# Shaping a nanobody against an MSBL1 nucleotidyl transferase domain

A lone tyrosine stood out among the mostly aliphatic side chains of this binding site. It belonged to the target, a polymerase nucleotidyl transferase domain-containing protein from candidate division MSBL1, whose sequence here may cover just one domain.

Target sequence: MGRIEEEHAENVEDIILYGSYARGEADAESDVDVLIVWNGNLSEGREQIAELATEALLEHDVIVSPKVVSPKNYEEMKKSGLPFMENVRQEGIKIG

Starting nanobody (VHH): EVQLVESGGGLVQAGGSLRLSCVASGITSRLLLMAWYRQPPGNERDWVATILITLPLYADSVKGRFTVSRDNAKNTLYLQMNSLEPEDTATYYCWDAINGIWGQGTLVTVSS

Residues were numbered sequentially along each chain, not by an antibody scheme. Every structure and every effect on binding was computed, not measured. Each design was compared with the parent sequence, meaning the best one up to that point.

## CDR3 beside target Tyr21

The first replacement, Ile98Leu in the nanobody's CDR3, ranked better and became the parent sequence. Isoleucine had rested against target Tyr21 and Val32, and leucine kept these contacts while also reaching target Leu17. The two side chains are the same size, so branching one carbon farther from the backbone probably gave a closer fit. Elsewhere, binder Leu55 picked up target Glu5, and binder Asn72 lost a hydrogen bond to target His60.

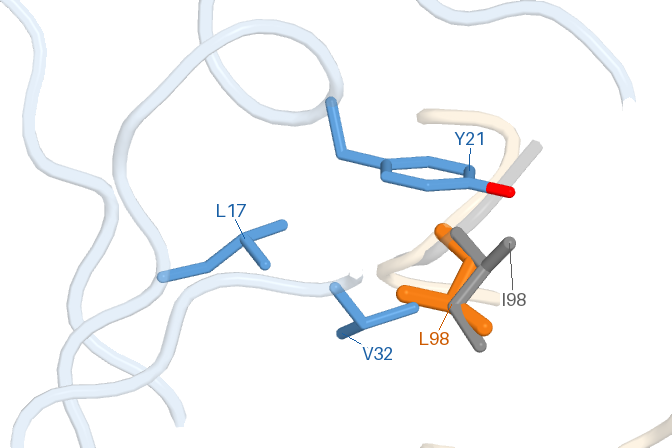
Ile98Leu, with the old side chain in gray, the new one in orange, and target Leu17, Tyr21 and Val32 in blue. The close-ups each come from a single predicted structure, whose polar contacts are dashed; some don't hold up in repeat predictions, and the text doesn't count them.

Leu98His was predicted to diminish binding sharply, so leucine stayed. Histidine gave up target Leu17, Tyr21 and Val32 for Ala26, and the whole pose shifted. Binder Arg30, Leu33 and Trp47 found new contacts, but binder Leu57 came away from target Ala9 and Val12. A polar ring was probably a poor match for the greasy patch that leucine had covered.

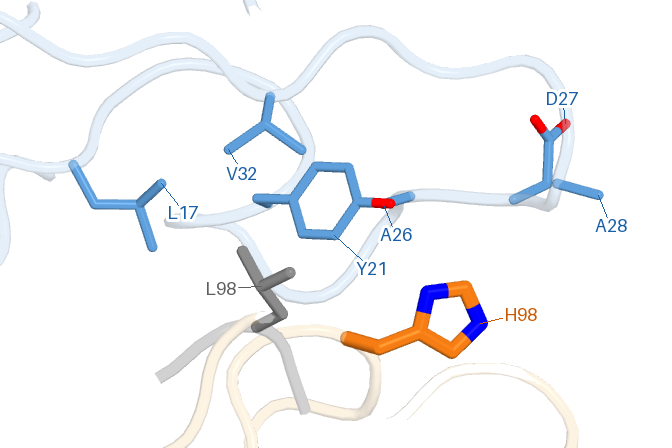
Leu98His, with target Leu17, Tyr21, Ala26, Asp27, Ala28 and Val32.

## CDR1 at the target's strands, and nearby CDR3

With Leu33Phe in CDR1, predicted binding was improved, and the replacement was carried forward. Leucine had touched only target Ile95, whereas phenylalanine also reached Val32 and Val64 on the target's strands. The larger, flat side chain seemed to bridge a hydrophobic surface that leucine could not span. Binder Arg30 also settled against target His60 and hydrogen-bonded to its backbone, while binder Leu55 lost target Glu5.

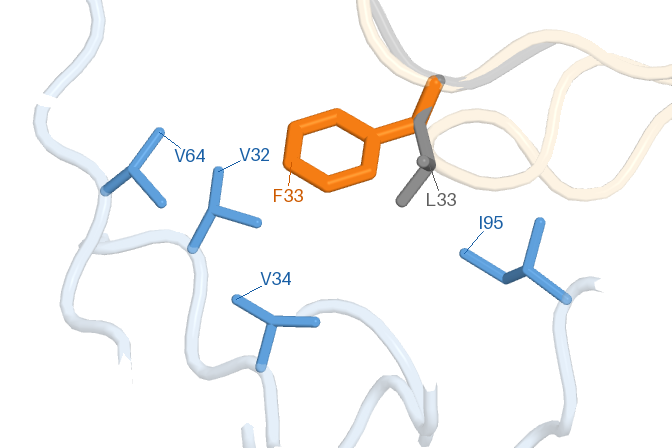
Leu33Phe, with target Val32, Val34, Val64 and Ile95.

Asn99Arg in CDR3 left predicted binding essentially unchanged and was not kept. Neither side chain made lasting contact with the target, which may be why the added charge mattered little. Binder Arg30 lost its hydrogen bond and packing with target His60 at no evident cost.

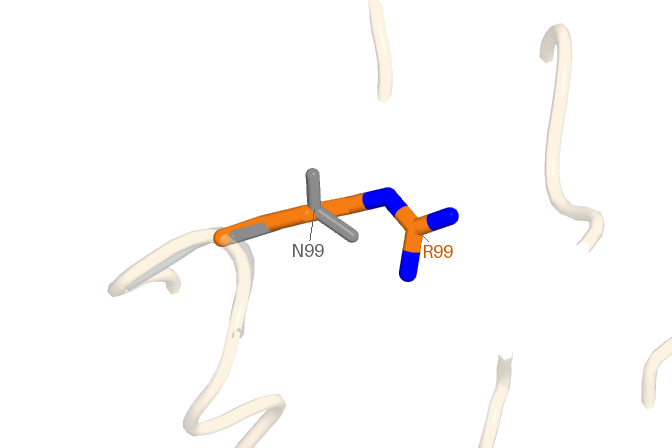
Asn99Arg, with no target residue near enough to be drawn.

## Hydrophobic contacts across the CDRs

The design carrying Leu55Arg in CDR2 ranked far worse and was dropped. Leucine had lain against Ala9 and Leu52 on the target's helices. Arginine still touched target Leu52 and formed a hydrogen bond to target Gln48, but it lost Ala9. The new bond apparently could not pay for placing a charged group at a nonpolar spot.

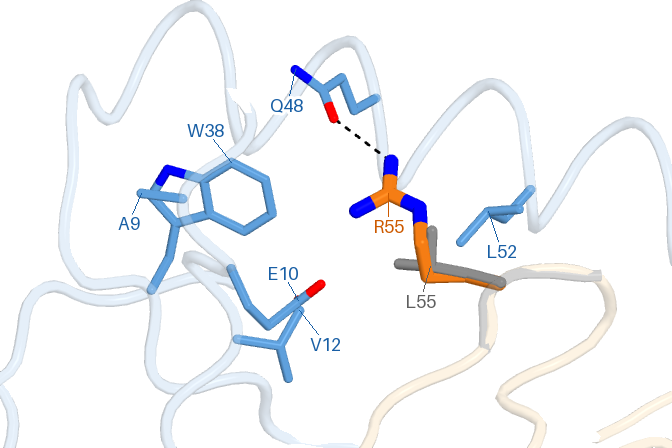
Leu55Arg, with nearby target residues including Ala9, Gln48 and Leu52.

Back in CDR1, Phe33Met reduced predicted binding, and phenylalanine was retained. Methionine held on to target Val32 and Ile95 but missed Val64, suggesting that a slim, flexible chain filled the space less well than a ring. Binder Arg30 also stopped packing against target His60, and the hydrogen bond from binder framework residue Tyr37 to the backbone of target Gly96 disappeared.

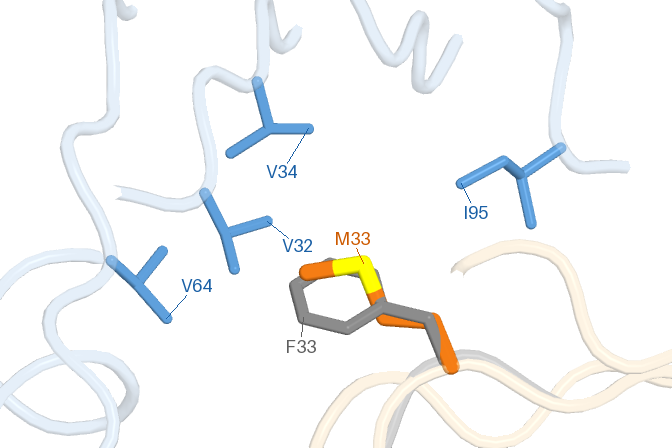
Phe33Met, with target Val32, Val34, Val64 and Ile95.

Leu55Ile ranked worse than the parent sequence and was set aside. Isoleucine kept target Ala9 and Leu52 and even added Ile4, so its own contacts did not explain the result. The bond from binder Tyr37 to target Gly96 was lost, perhaps because branching nearer the backbone subtly changed how the nanobody sat.

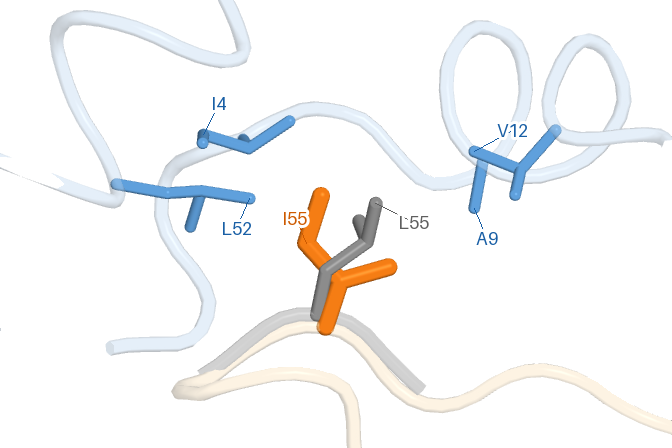
Leu55Ile, with target Ile4, Ala9, Val12 and Leu52.

In CDR3, Ala97Gly was predicted to diminish binding greatly, and alanine stayed. Its methyl group had pressed against target Ile95, while glycine only grazed target Leu17 and Ile95. Binder Tyr37 lost its bond to target Gly96, and binder Leu52 parted from target Leu52. Removing the methyl probably cost packing and may also have loosened the loop.

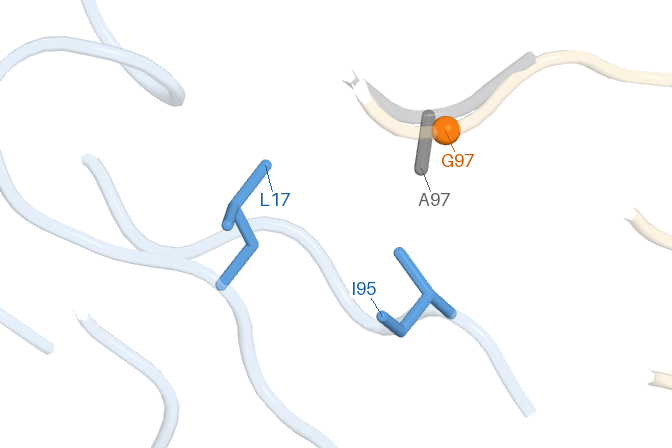
Ala97Gly, with target Leu17 and Ile95.

Predicted binding was reduced by Phe33Ile, which was not carried forward. Isoleucine touched target Ile95 but seemed too short to reach Val32 and Val64. Binder Tyr37 switched its hydrogen bond from the backbone of target Gly96 to that of Lys94, binder Thr50 bonded to the backbone of target Ile95, and binder Arg30 let go of target His60. The new polar contacts apparently did not make up for the missing ring.

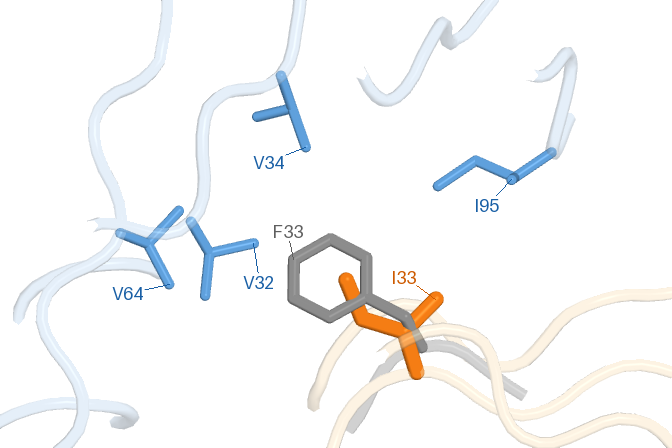
Phe33Ile, with target Val32, Val34, Val64 and Ile95.

Phe33Tyr ranked far worse, leaving the parent sequence in place. The nanobody could not be positioned reliably on the target, so there were no new contacts to interpret. One plausible cause was that phenylalanine's place among target Val32, Val64 and Ile95 offered neither room nor a hydrogen-bond partner for a hydroxyl.

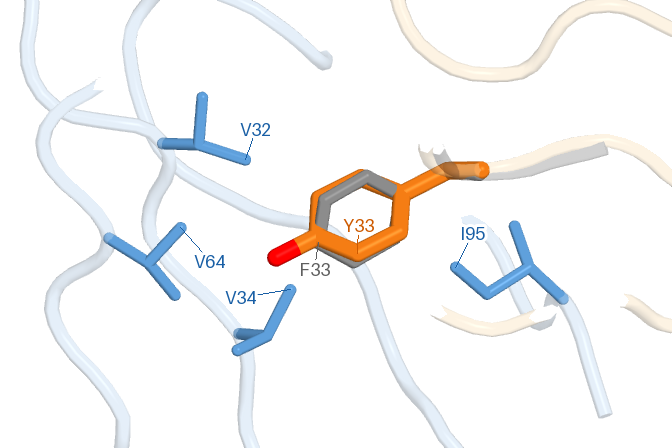
Phe33Tyr, with target Val32, Val34, Val64 and Ile95.

## CDR1 beside target His60 and Val62

One position earlier in the binder, Leu32Phe greatly reduced predicted binding and was discarded. Phenylalanine met target His60 and Val62, just as leucine had. However, binder Phe33 lost target Val64, and binder Tyr37 lost its bond to target Gly96. The extra bulk may have pushed the neighboring ring out of position.

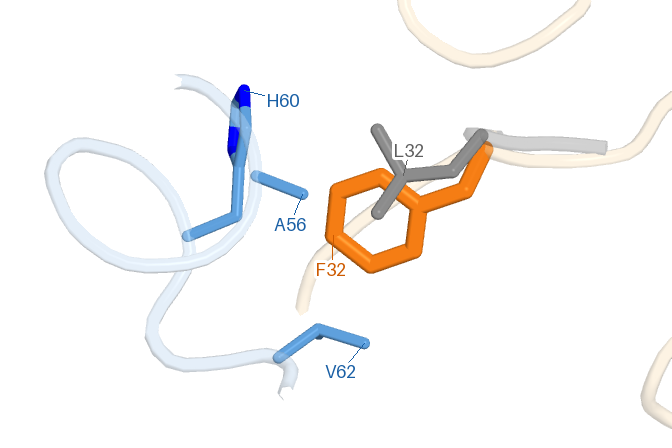
Leu32Phe, with target Ala56, His60 and Val62.

The Arg30Ser design ranked about level with the parent sequence, which kept its arginine. That residue had lain against target His60 and Val62 and hydrogen-bonded to the His60 backbone, whereas serine merely brushed them. Arginine's contacts therefore seemed to contribute little, however convincing they looked.

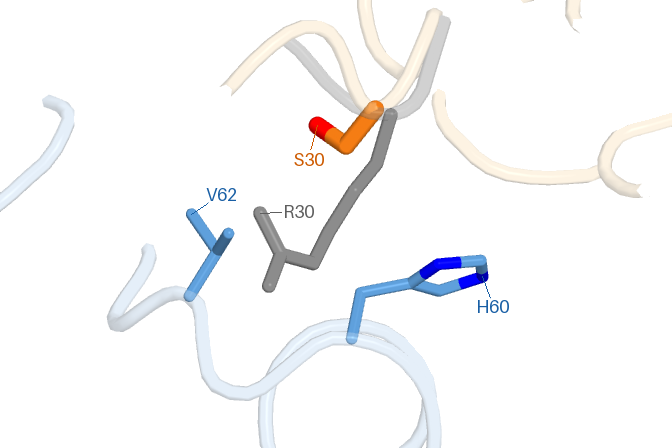
Arg30Ser, with target His60 and Val62.

## The CDR3 loop and its surroundings

Gly100Asn was predicted to boost binding and joined Leu98 and Phe33 in the parent sequence. Neither glycine nor asparagine engaged the target consistently, and nothing changed elsewhere, so the contacts offered no explanation. Replacing a flexible glycine might have steadied CDR3, but that remained a guess.

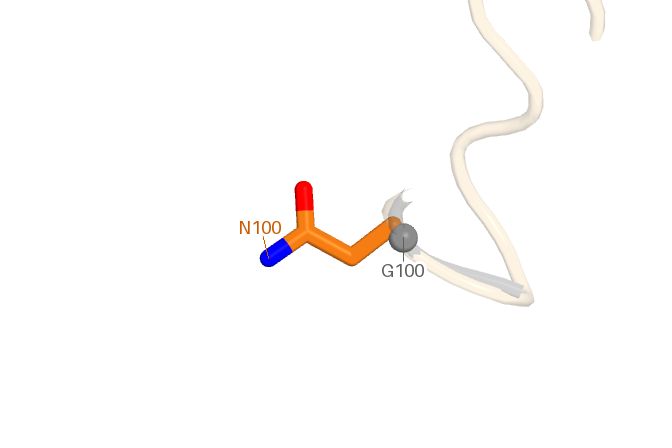
Gly100Asn, with no target residue near enough to be drawn.

Leu98Asn ranked far worse and was rejected. Asparagine kept target Tyr21 but lost Leu17 and Val32. Binder Ala97, Tyr37 and Leu55 also lost their contacts with target Ile95, Gly96 and Ile4, respectively, although binder Thr50 gained target Ile95 and binder Leu55 gained target Glu5. Because asparagine resembles leucine in outline, its polarity was the likely problem.

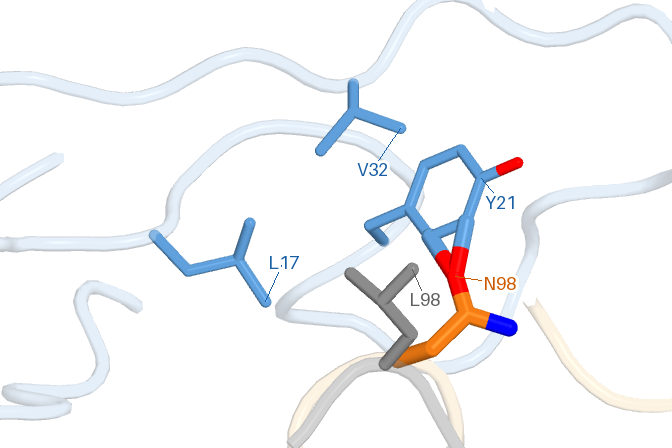
Leu98Asn, with target Leu17, Tyr21 and Val32.

With Leu98Ala, predicted binding was much reduced, so leucine was retained. Alanine touched only target Tyr21, and although nonpolar, it was presumably too small to reach Leu17 and Val32. New packing of binder Thr50 against target Ile95 and a hydrogen bond from binder Asn72 to target His60 did not compensate.

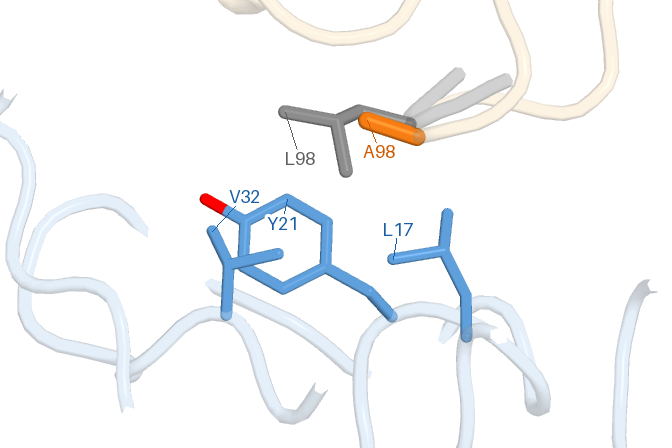
Leu98Ala, with target Leu17, Tyr21 and Val32.

Leu98Tyr was predicted to diminish binding severely and was not adopted. The ring contacted target Tyr21 and Val32 and added a hydrogen bond to Tyr21, but it lost Leu17. Binder Thr50 gained target Ile95, while binder Phe33, Tyr37 and Leu52 lost target Val64, Gly96 and Leu52, respectively. Such scattered losses suggested that tyrosine was too bulky to fit without disturbing the wider interface.

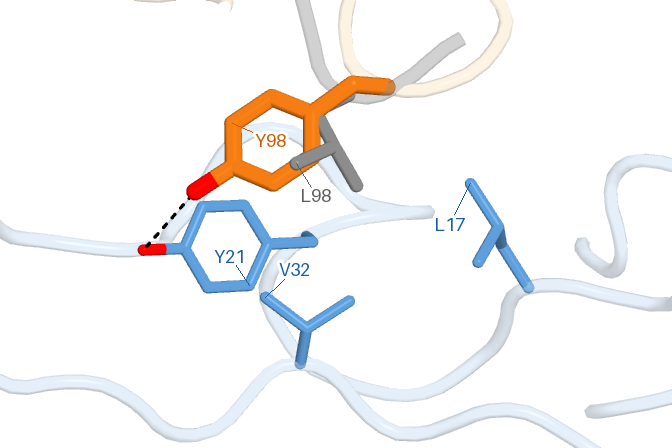
Leu98Tyr, with target Leu17, Tyr21 and Val32.

## The whole interface

The best design overall combined Ile98Leu, Leu33Phe and Gly100Asn. It ranked far better than the starting nanobody, and its interface was predicted with confidence.

Final sequence: EVQLVESGGGLVQAGGSLRLSCVASGITSRLLFMAWYRQPPGNERDWVATILITLPLYADSVKGRFTVSRDNAKNTLYLQMNSLEPEDTATYYCWDALNNIWGQGTLVTVSS

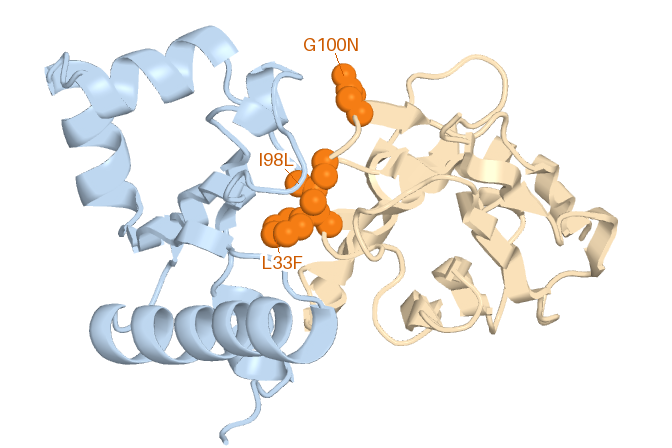
The final complex, with the target in pale blue, the binder in pale orange, and the side chains changed by Leu33Phe, Ile98Leu and Gly100Asn as orange spheres.

The predictions favored a binder with closely fitted nonpolar side chains. Position 33 did best with phenylalanine spanning target Val32, Val64 and Ile95, and position 98 with leucine against target Leu17, Tyr21 and Val32. Leucine was also preferred at 55, facing the target's helices, and at 32, beside target His60 and Val62, as was alanine at 97 against target Ile95. Asparagine outranked glycine at 100 without steady contact, while positions 30 and 99 each tolerated the polar replacement tried.

Other contacts in the final model were never tested by replacement. Binder Leu52, Ile53, Leu57 and Trp95 extended the hydrophobic surface, and binder Tyr37 and Trp47 met target Gly96. Binder Thr54 hydrogen-bonded to target Glu55, and binder Lys63 formed a salt bridge with target Glu10.

In the binder, the predictions argued against polar or charged groups at 33, 55 and 98, smaller side chains at 33, 97 and 98, bulky rings at 32 and 98, and isoleucine in place of leucine at 55 or 98. They favored preserving hydrophobic fit over trading it for a new hydrogen bond.